The starting design is a 66-residue helical minibinder that sits against its target, the TnsA endonuclease N-terminal domain from Hyphomicrobiales, mainly through its fourth helix. All structures and binding effects here are computed, not measured.

Target sequence: MNPKKNREITYESTLERDLAYILLAHPDVDDVRDQDAIGYVDDKQRKHTFDLVAHLKSGQKTAFAVKPSKRVASSGITETIDLIRAQAPKGFADDFAVRTGEHITRVRADNARLIHRARRTRCEDDIAAIAKVVATMRGAASINSLLAASINNGHGFYAVVCLIDDCVLEHVGPGRITYSSLVKPH

Starting binder: MTIEEVLKEANRKGILTREELIEYFKEALENGELTDEVISQIRKYIKDMEEDPEIAGYIVDKIILQ

Predicted starting complex, target first:
């Protein structure tokens, strides 16, 4: 096995997995699914399989092709999508996109995984306690300061993440969500 | 043109990298008949992307996931 090719295949699999986490953490996304192959014609009959399809809460579907940045041009994915846009039957997908490591960053994936962990440990009592502090906010404050102001039994960080997920709070900035991060009312 | 139309066109053209998106937005400012609100939004996106390499992914997802 070629070690360079094996590392590239592993990176592409990581991008696809990370995109799935990011999409499933997104407030407008209902579900993420695999897609069946779709036929299209250029100089002959061909098939393409998108990596992921986001099923939006609106009822629309967006099909995603995941590529390392250096493979976008050589793969011809943009041209393939143009043909599929023109030829695919209604109902296959409403829109199409390519995503690379420019979009699927470690930071975004880490925040999405944090959101999924917070969902699994969701505590309504903790959320209600912190929401009372949030109701008095004027502008941004650190997550640490919200926890310090709350009378709580120790699950406050995940409760703040749940409030971000609920779109009650907005994380200020695109960096990792940490105890020192700023949040503001949404 | 709306900000949504600008972003969807960038997606259709395969404009993917942060640098490509910045340049696309700069061209839109020069060539488009845009409202002051849209101009302000585009200038903010350019500034944000110039200052933070992570933000391009958030910007492109804003429209494609509506």
């Amino acid at each position: 096995m070629n070690p360079k090719k094996n590392r590239e295949i592993t990176y592409e699999s990581t991008l696809e997995r990370d995109l799935a986490y990011i999409l499933l953490a997104h407030p407008d996304v209902d579900d993420v699914r695999d897609q069946d192959a779709i036929g299209y014609v250029d100089d002959k009959q061909r098939k393409h399989t998108f990596d992921l399809v986001a099923h939006l809460k609106s009822g629309q579907k967006t099909a995603f092709a995941v590529k390392p940045s250096k493979r976008v041009a050589s793969s011809g994915i943009t041209e393939t999508i143009d043909l599929i846009r023109a030829q695919a039957p209604k109902g296959f997908a409403d829109d199409f996109a390519v995503r690379t490591g420019e979009h699927i960053t470690r930071v975004r994936a880490d925040n999405a995984r944090l959101i999924h962990r917070a969902r699994r440990t969701r505590c309504e009592d903790d959320i209600a306690a912190i929401a009372k502090v949030v109701a008095t906010m004027r502008g941004a404050a650190s997550i640490n300061s919200l926890l310090a102001a709350s009378i709580n039994n120790g699950h406050g960080f995940y409760a703040v993440v749940c409030l971000i997920d609920d779109c009650v709070l907005e994380h200020v900035g695109p960096g990792r969500i940490t105890y020192s991060s700023l949040v503001k009312p949404h | 043109m709306t900000i949504e139309e600008v972003l969807k066109e960038a997606n259709r053209k395969g404009i993917l990298t942060r640098e490509e998106l910045i340049e696309y937005f700069k061209e839109a400012l020069e060539n488009g008949e845009l409202t002051d609100e849209v101009i302000s939004q585009i200038r903010k996106y350019i500034k944000d992307m110039e200052e933070d390499p992570e933000i391009a992914g958030y910007i492109v997802d804003k429209i494609i996931l509506q």

Along the binder's helix 4, Glu54 hydrogen bonds to target Thr105, Tyr58 lies against target Arg108 and Pro174, and Asp61 forms salt bridges with target Arg99 and Arg108. Near the end of that helix, Leu65 nestles among target Leu23, His26, Val29, Leu56 and Phe64. From helix 1, binder Asn11 reaches a target strand, while Leu16 in the following loop meets target Val72, Val98 and His103. Each candidate is built on the running best, initially this design.

Problem: Is the K8P candidate predicted to be a stronger or weaker binder than the running best?

Solution: Weaker. Binder Lys8 only grazes target Asp95, yet with proline there the binder cannot be placed reliably. Proline lacks the backbone NH that a helix uses for hydrogen bonding, so it probably disturbs helix 1.

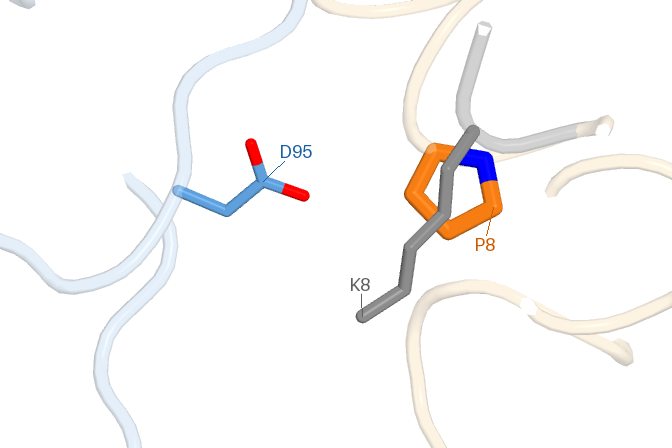
K8P is shown near target Asp95, with the old side chain gray, the new one orange and the target blue. Each close-up shows one of several predicted models, with close polar atoms joined by dashes; a bond that most other predictions lack is treated as absent in the text.

Problem: Is the binder expected to be worse after E54Q?

Solution: No, it should bind about the same. Glutamine keeps this helix 4 position's hydrogen bond to target Thr105 and its contact with Val107, while binder Ile55 picks up target Pro174. The negative charge appears dispensable, but the change is not kept.

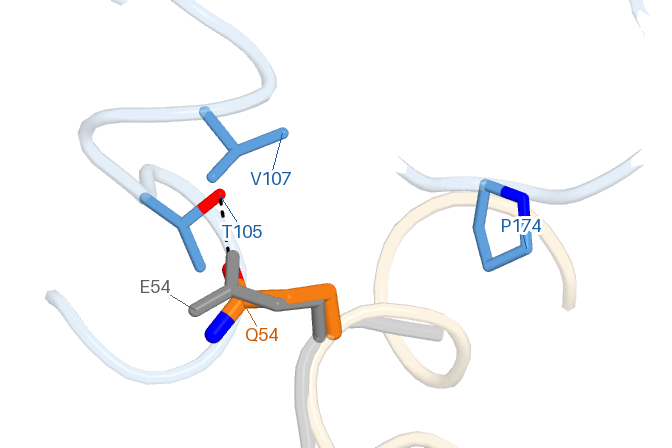
E54Q is shown with target Thr105, Val107 and Pro174.

Problem: Should G57R with Y58R be considered a predicted downgrade?

Solution: Yes, a large one. In helix 4, the Gly57 backbone hydrogen bonds to target Arg108, and Tyr58 leans on the same arginine. The candidate has no dependable binding position. Added bulk and positive charge beside Arg108 are plausible causes, though neither change is tested alone.

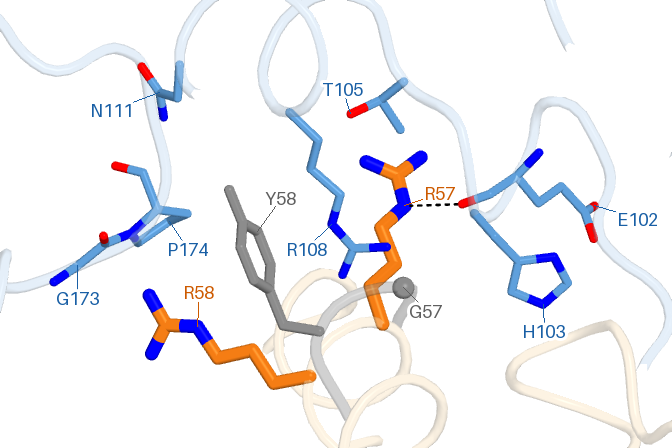
G57R and Y58R are shown with target residues including Arg108, Asn111 and Pro174.

Problem: Is modelled binding preserved, improved or reduced following I42L and A56F?

Solution: Greatly improved, and this candidate becomes the running best. Binder Ala56 in helix 4 has no consistent partner, whereas phenylalanine reaches target Glu102 and His103. Position 42, in helix 3, has no lasting target contact before or after. Elsewhere, binder Ile55 gains target Pro174, and binder Leu16 loses its hold on target His103. The surface covered by the new ring is an appealing explanation, but Leu42 could also help within the fold.

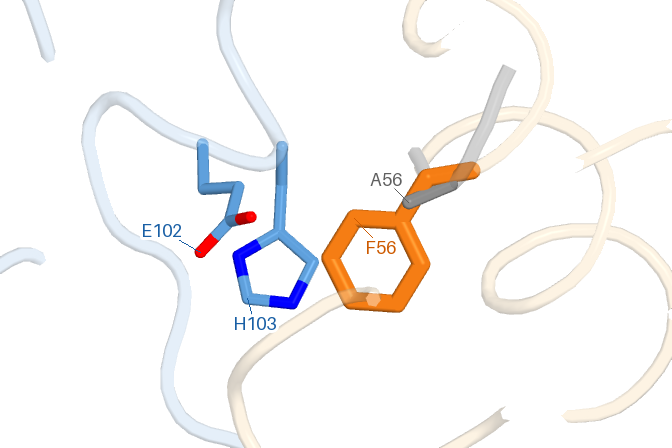
A56F is shown with target Glu102 and His103.

Problem: Does F56L make a stronger or weaker predicted binder?

Solution: Neither, it is about on par, and Phe56 stays. Leucine rests against the same target Glu102 and His103, while binder Leu16 regains its backbone hydrogen bond to His103 and binder Val60 meets target Arg99. A sizeable hydrophobic side chain seems sufficient here, aromatic or not.

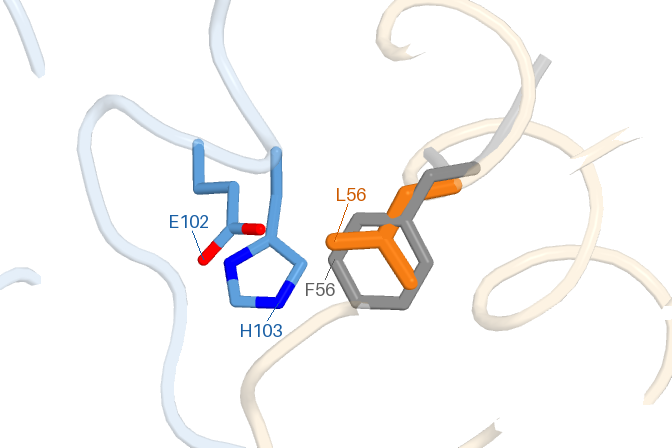
F56L is shown with target Glu102 and His103.

Problem: Is the binder predicted to be worse after D52G and F56Y?

Solution: Yes, far worse. Binder Asp52, in the loop before helix 4, touches target Pro174, and Phe56 covers target Glu102 and His103. With both replaced, no convincing complex emerges. Glycine may loosen the loop, or tyrosine's hydroxyl may fit poorly, and this pair cannot separate the two.

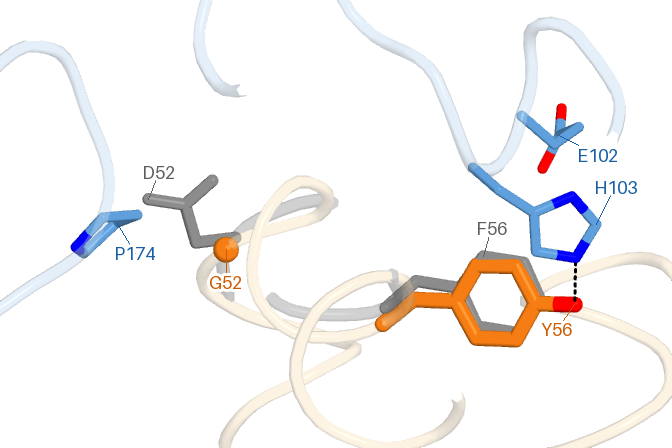
D52G and F56Y are shown with target Glu102, His103 and Pro174.

Problem: Do R18K and D52T amount to a computed downgrade?

Solution: Yes, a downgrade. Binder position 18 in helix 2 keeps its backbone hydrogen bond to target Glu102, and Thr52 touches target Pro174 as aspartate does. Binder Leu16 even recovers its bond to target His103, so the contacts do not explain the loss.

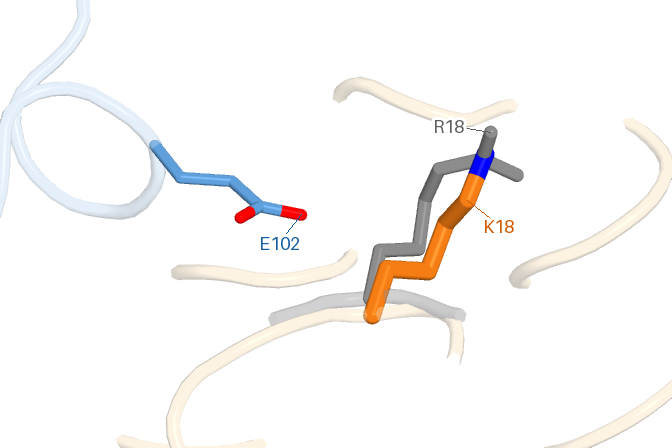
R18K is shown with target Glu102.

Problem: Is predicted binding preserved, improved or reduced following F56N?

Solution: Sharply reduced. Asparagine trades the ring's packing against target Glu102 and His103 for hydrogen bonds to them, and the binder backbone gains bonds to target Arg99 and His103. Polar groups must give up water to form such bonds, so the net benefit can be small. Since leucine is tolerated, hydrophobic coverage is probably what matters here.

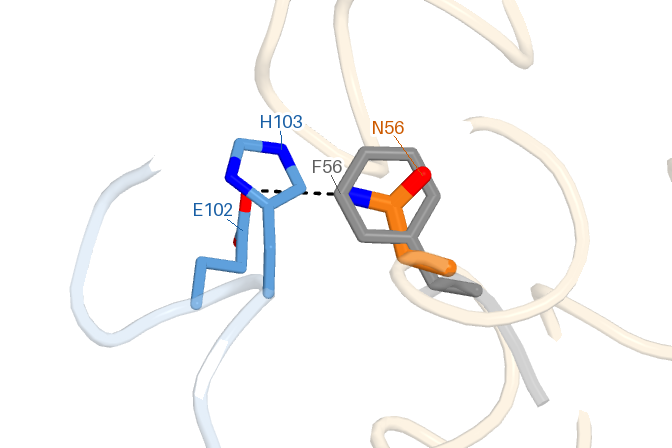
F56N is shown with target Glu102 and His103.

Problem: Is the candidate with Y58D and Q66M expected to bind more strongly or more weakly?

Solution: Neither, and the running best stands. Binder Asp58 gives up tyrosine's contact with target Pro174 but adds a salt bridge to target Arg108, possibly an even trade. At the binder's tail, residue 66 only skims the surface around target Leu56 and Ser58 in either form.

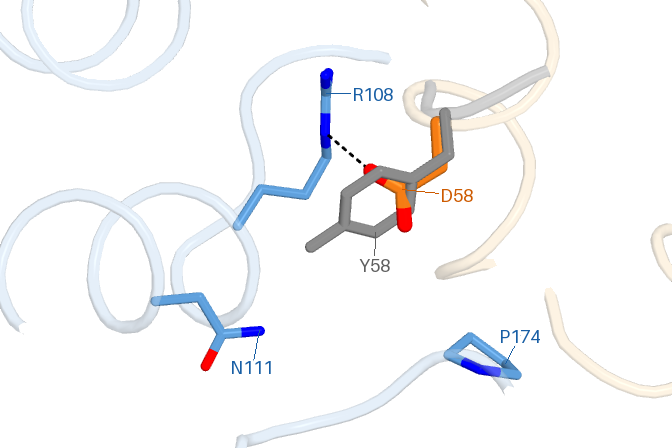
Y58D is shown with target Arg108, Asn111 and Pro174.

Problem: Is modelled binding worse after L16D and E54K?

Solution: Yes, much worse. Binder Leu16 normally lies on target Val72 and Val98, and Glu54 bonds to target Thr105, but this candidate's placement is uncertain. Aspartate brings charge to a greasy patch, and lysine brings positive charge near target Arg108. Either could be responsible.

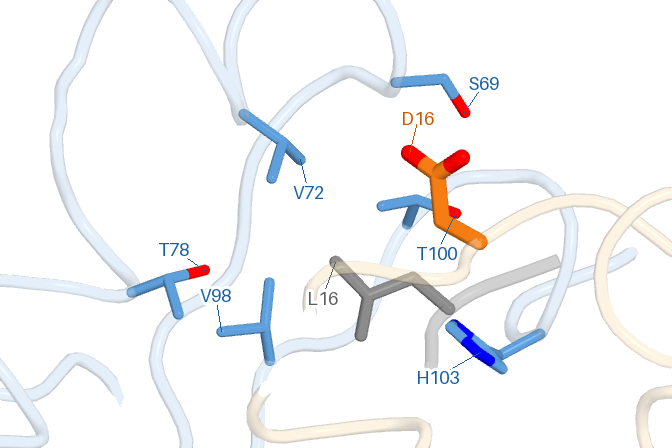
L16D is shown with target residues including Val72, Val98 and His103.

Problem: Should E54L count as a predicted downgrade?

Solution: Yes, a steep one. Binder Leu54 still contacts target Val107 and Pro174 but loses both the hydrogen bond and the packing with target Thr105. Glutamine keeps these and is tolerated, which suggests that engaging Thr105 is this position's main job.

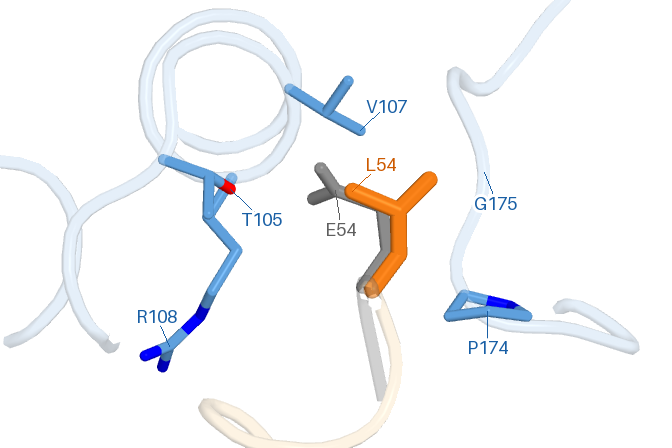
E54L is shown with target residues including Thr105, Val107 and Pro174.

Problem: Do L16G and F56H preserve, improve or reduce computed binding?

Solution: They reduce it greatly. Binder Gly16 makes a backbone hydrogen bond to target His103 but has no side chain to cover target Val72 and Val98. Binder His56 merely brushes target Glu102 and His103. Hydrophobic packing fades at both sites, so their shares of the loss are unknown.

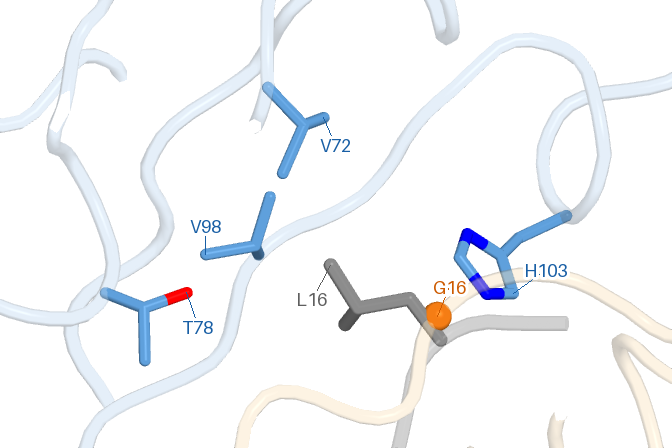
L16G is shown with target Val72, Thr78, Val98 and His103.

Problem: Is the E54I candidate a stronger or weaker binder in the predictions?

Solution: Far weaker. Like leucine, isoleucine retains target Val107 and Pro174 while letting go of Thr105. A different hydrophobic shape gives the same result, strengthening the case for a hydrogen-bonding tip.

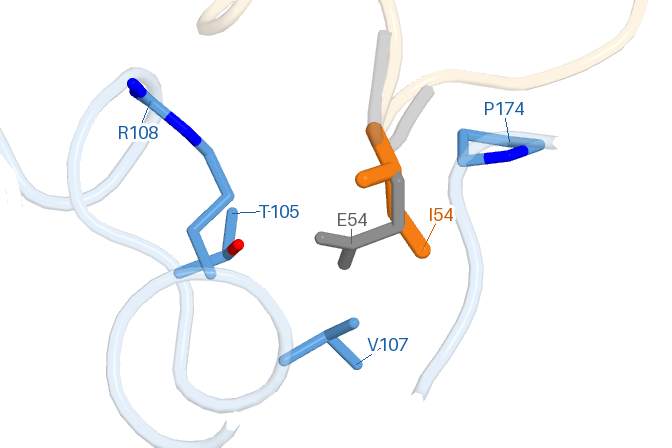
E54I is shown with target Thr105, Val107, Arg108 and Pro174.

Problem: Is the binder expected to be worse after T17D and E54A?

Solution: Yes, by a wide margin. Binder Ala54 reaches only target Pro174, losing Thr105 and Val107. In the binder's loop, Asp17 turns a faint contact with target Glu102 into a meeting of negative charges. Both may hurt, and a new contact between binder Ile64 and target Ala97 does not compensate.

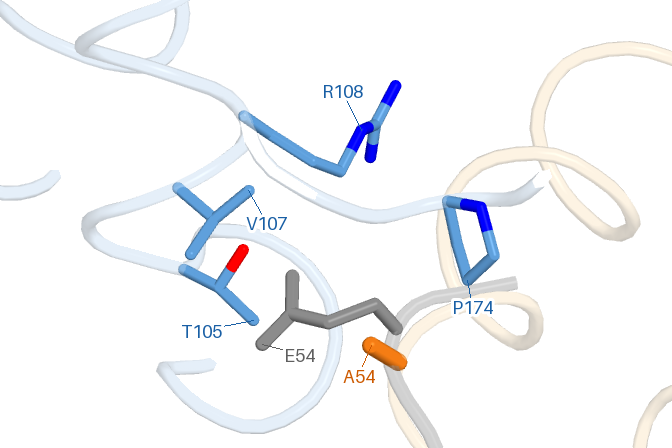
E54A is shown with target Thr105, Val107, Arg108 and Pro174.

Problem: Should N11E be considered a predicted downgrade?

Solution: No, an upgrade, and it joins I42L and A56F in the running best. Binder Asn11 in helix 1 hydrogen bonds to the backbone of target Phe96, whereas glutamate forms a salt bridge with target Arg99. Binder Lys8 also settles against target Asp95. The charge pairing plausibly outweighs the links that binder Ile64 and Leu65 lose to target Thr62 and Leu23, respectively.

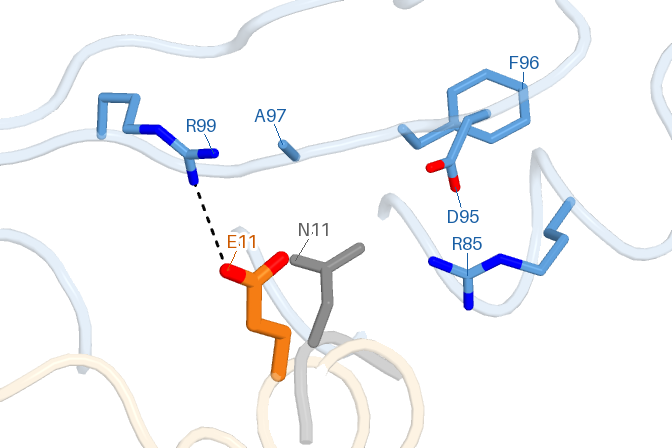
N11E is shown with target residues including Asp95, Phe96 and Arg99.

Problem: Is modelled binding preserved, improved or reduced following K62M?

Solution: Reduced. At this helix 4 position, lysine and methionine both make only glancing contact with target His26. Binder Arg18 loses its backbone hydrogen bond to target Glu102, which may reflect a subtle shift, but the local contacts offer no explanation.

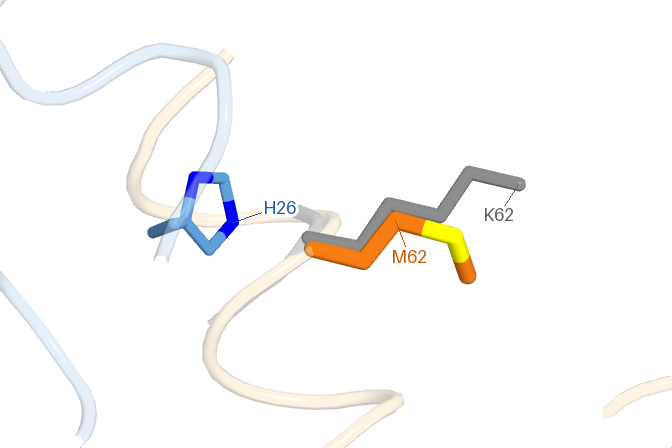
K62M is shown with target His26.

Problem: Does E19K give a stronger or weaker predicted binder?

Solution: Neither, and the change is not carried forward. Binder position 19, in helix 2, has no persistent target partner with either charge. Binder Leu16 slips off target Val72 at no evident cost.

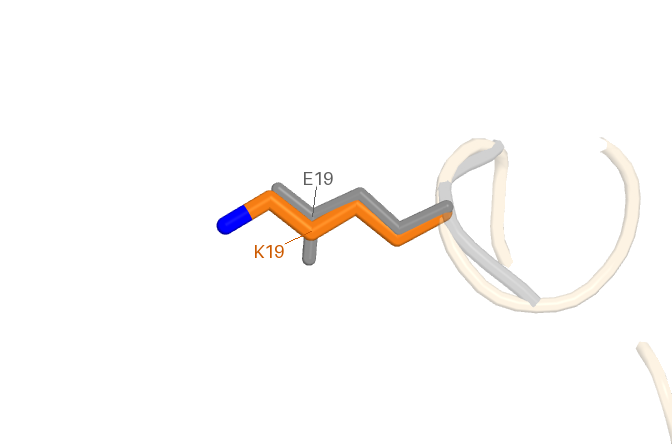
E19K is shown, with no target residue close enough to draw.

Problem: Is the binder predicted to be worse after D52I?

Solution: Yes, far worse. Binder Asp52 touches target Pro174, but with isoleucine no reliable bound arrangement appears. Aspartate often stabilizes the turn leading into a helix, a role a branched hydrophobic residue fills poorly. That reading also fits the losses with glycine and threonine, although those come with other changes.

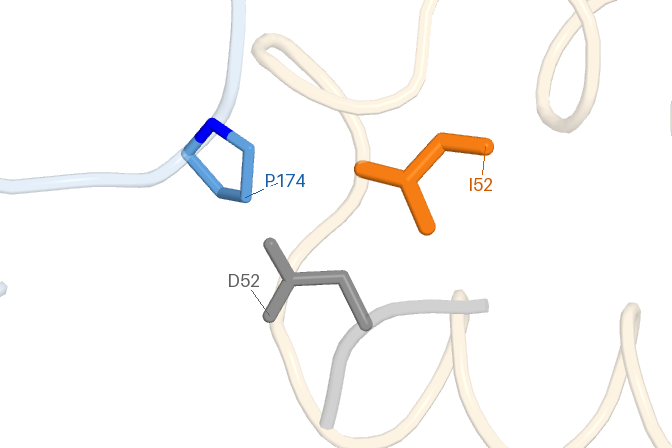
D52I is shown near target Pro174, with the candidate laid onto the earlier design's pose.

The best design overall carries N11E, I42L and A56F. It is predicted to bind far better than the start, and its interface is modelled with confidence.

Final binder: MTIEEVLKEAERKGILTREELIEYFKEALENGELTDEVISQLRKYIKDMEEDPEIFGYIVDKIILQ

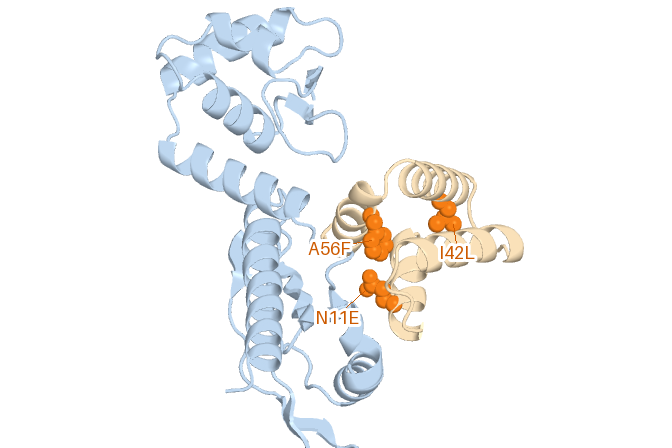
The whole final complex is shown with the target pale blue, the binder pale orange and the side chains that differ from the start as orange spheres.

For this target, the predictions favor a helix 4 that mixes hydrophobic and polar contacts. Binder position 56 does best with phenylalanine or leucine over target Glu102 and His103, and position 54 with glutamate or glutamine to hydrogen bond with target Thr105. Acidic side chains suit the target's arginines: binder Glu11 pairs with Arg99, and binder Asp61 with Arg99 and Arg108. Binder Leu16 and Leu65 cover hydrophobic patches, though Leu16 is changed only in combination, and Leu65, like Asp61, is never varied.

The predictions also favor keeping binder Asp52 and Lys62, despite their modest contacts. They argue against proline at binder position 8, a hydrophobic side chain at 54 and asparagine at 56 and, less certainly, against arginines at 57 and 58 beside target Arg108 or an aspartate or glycine in place of Leu16.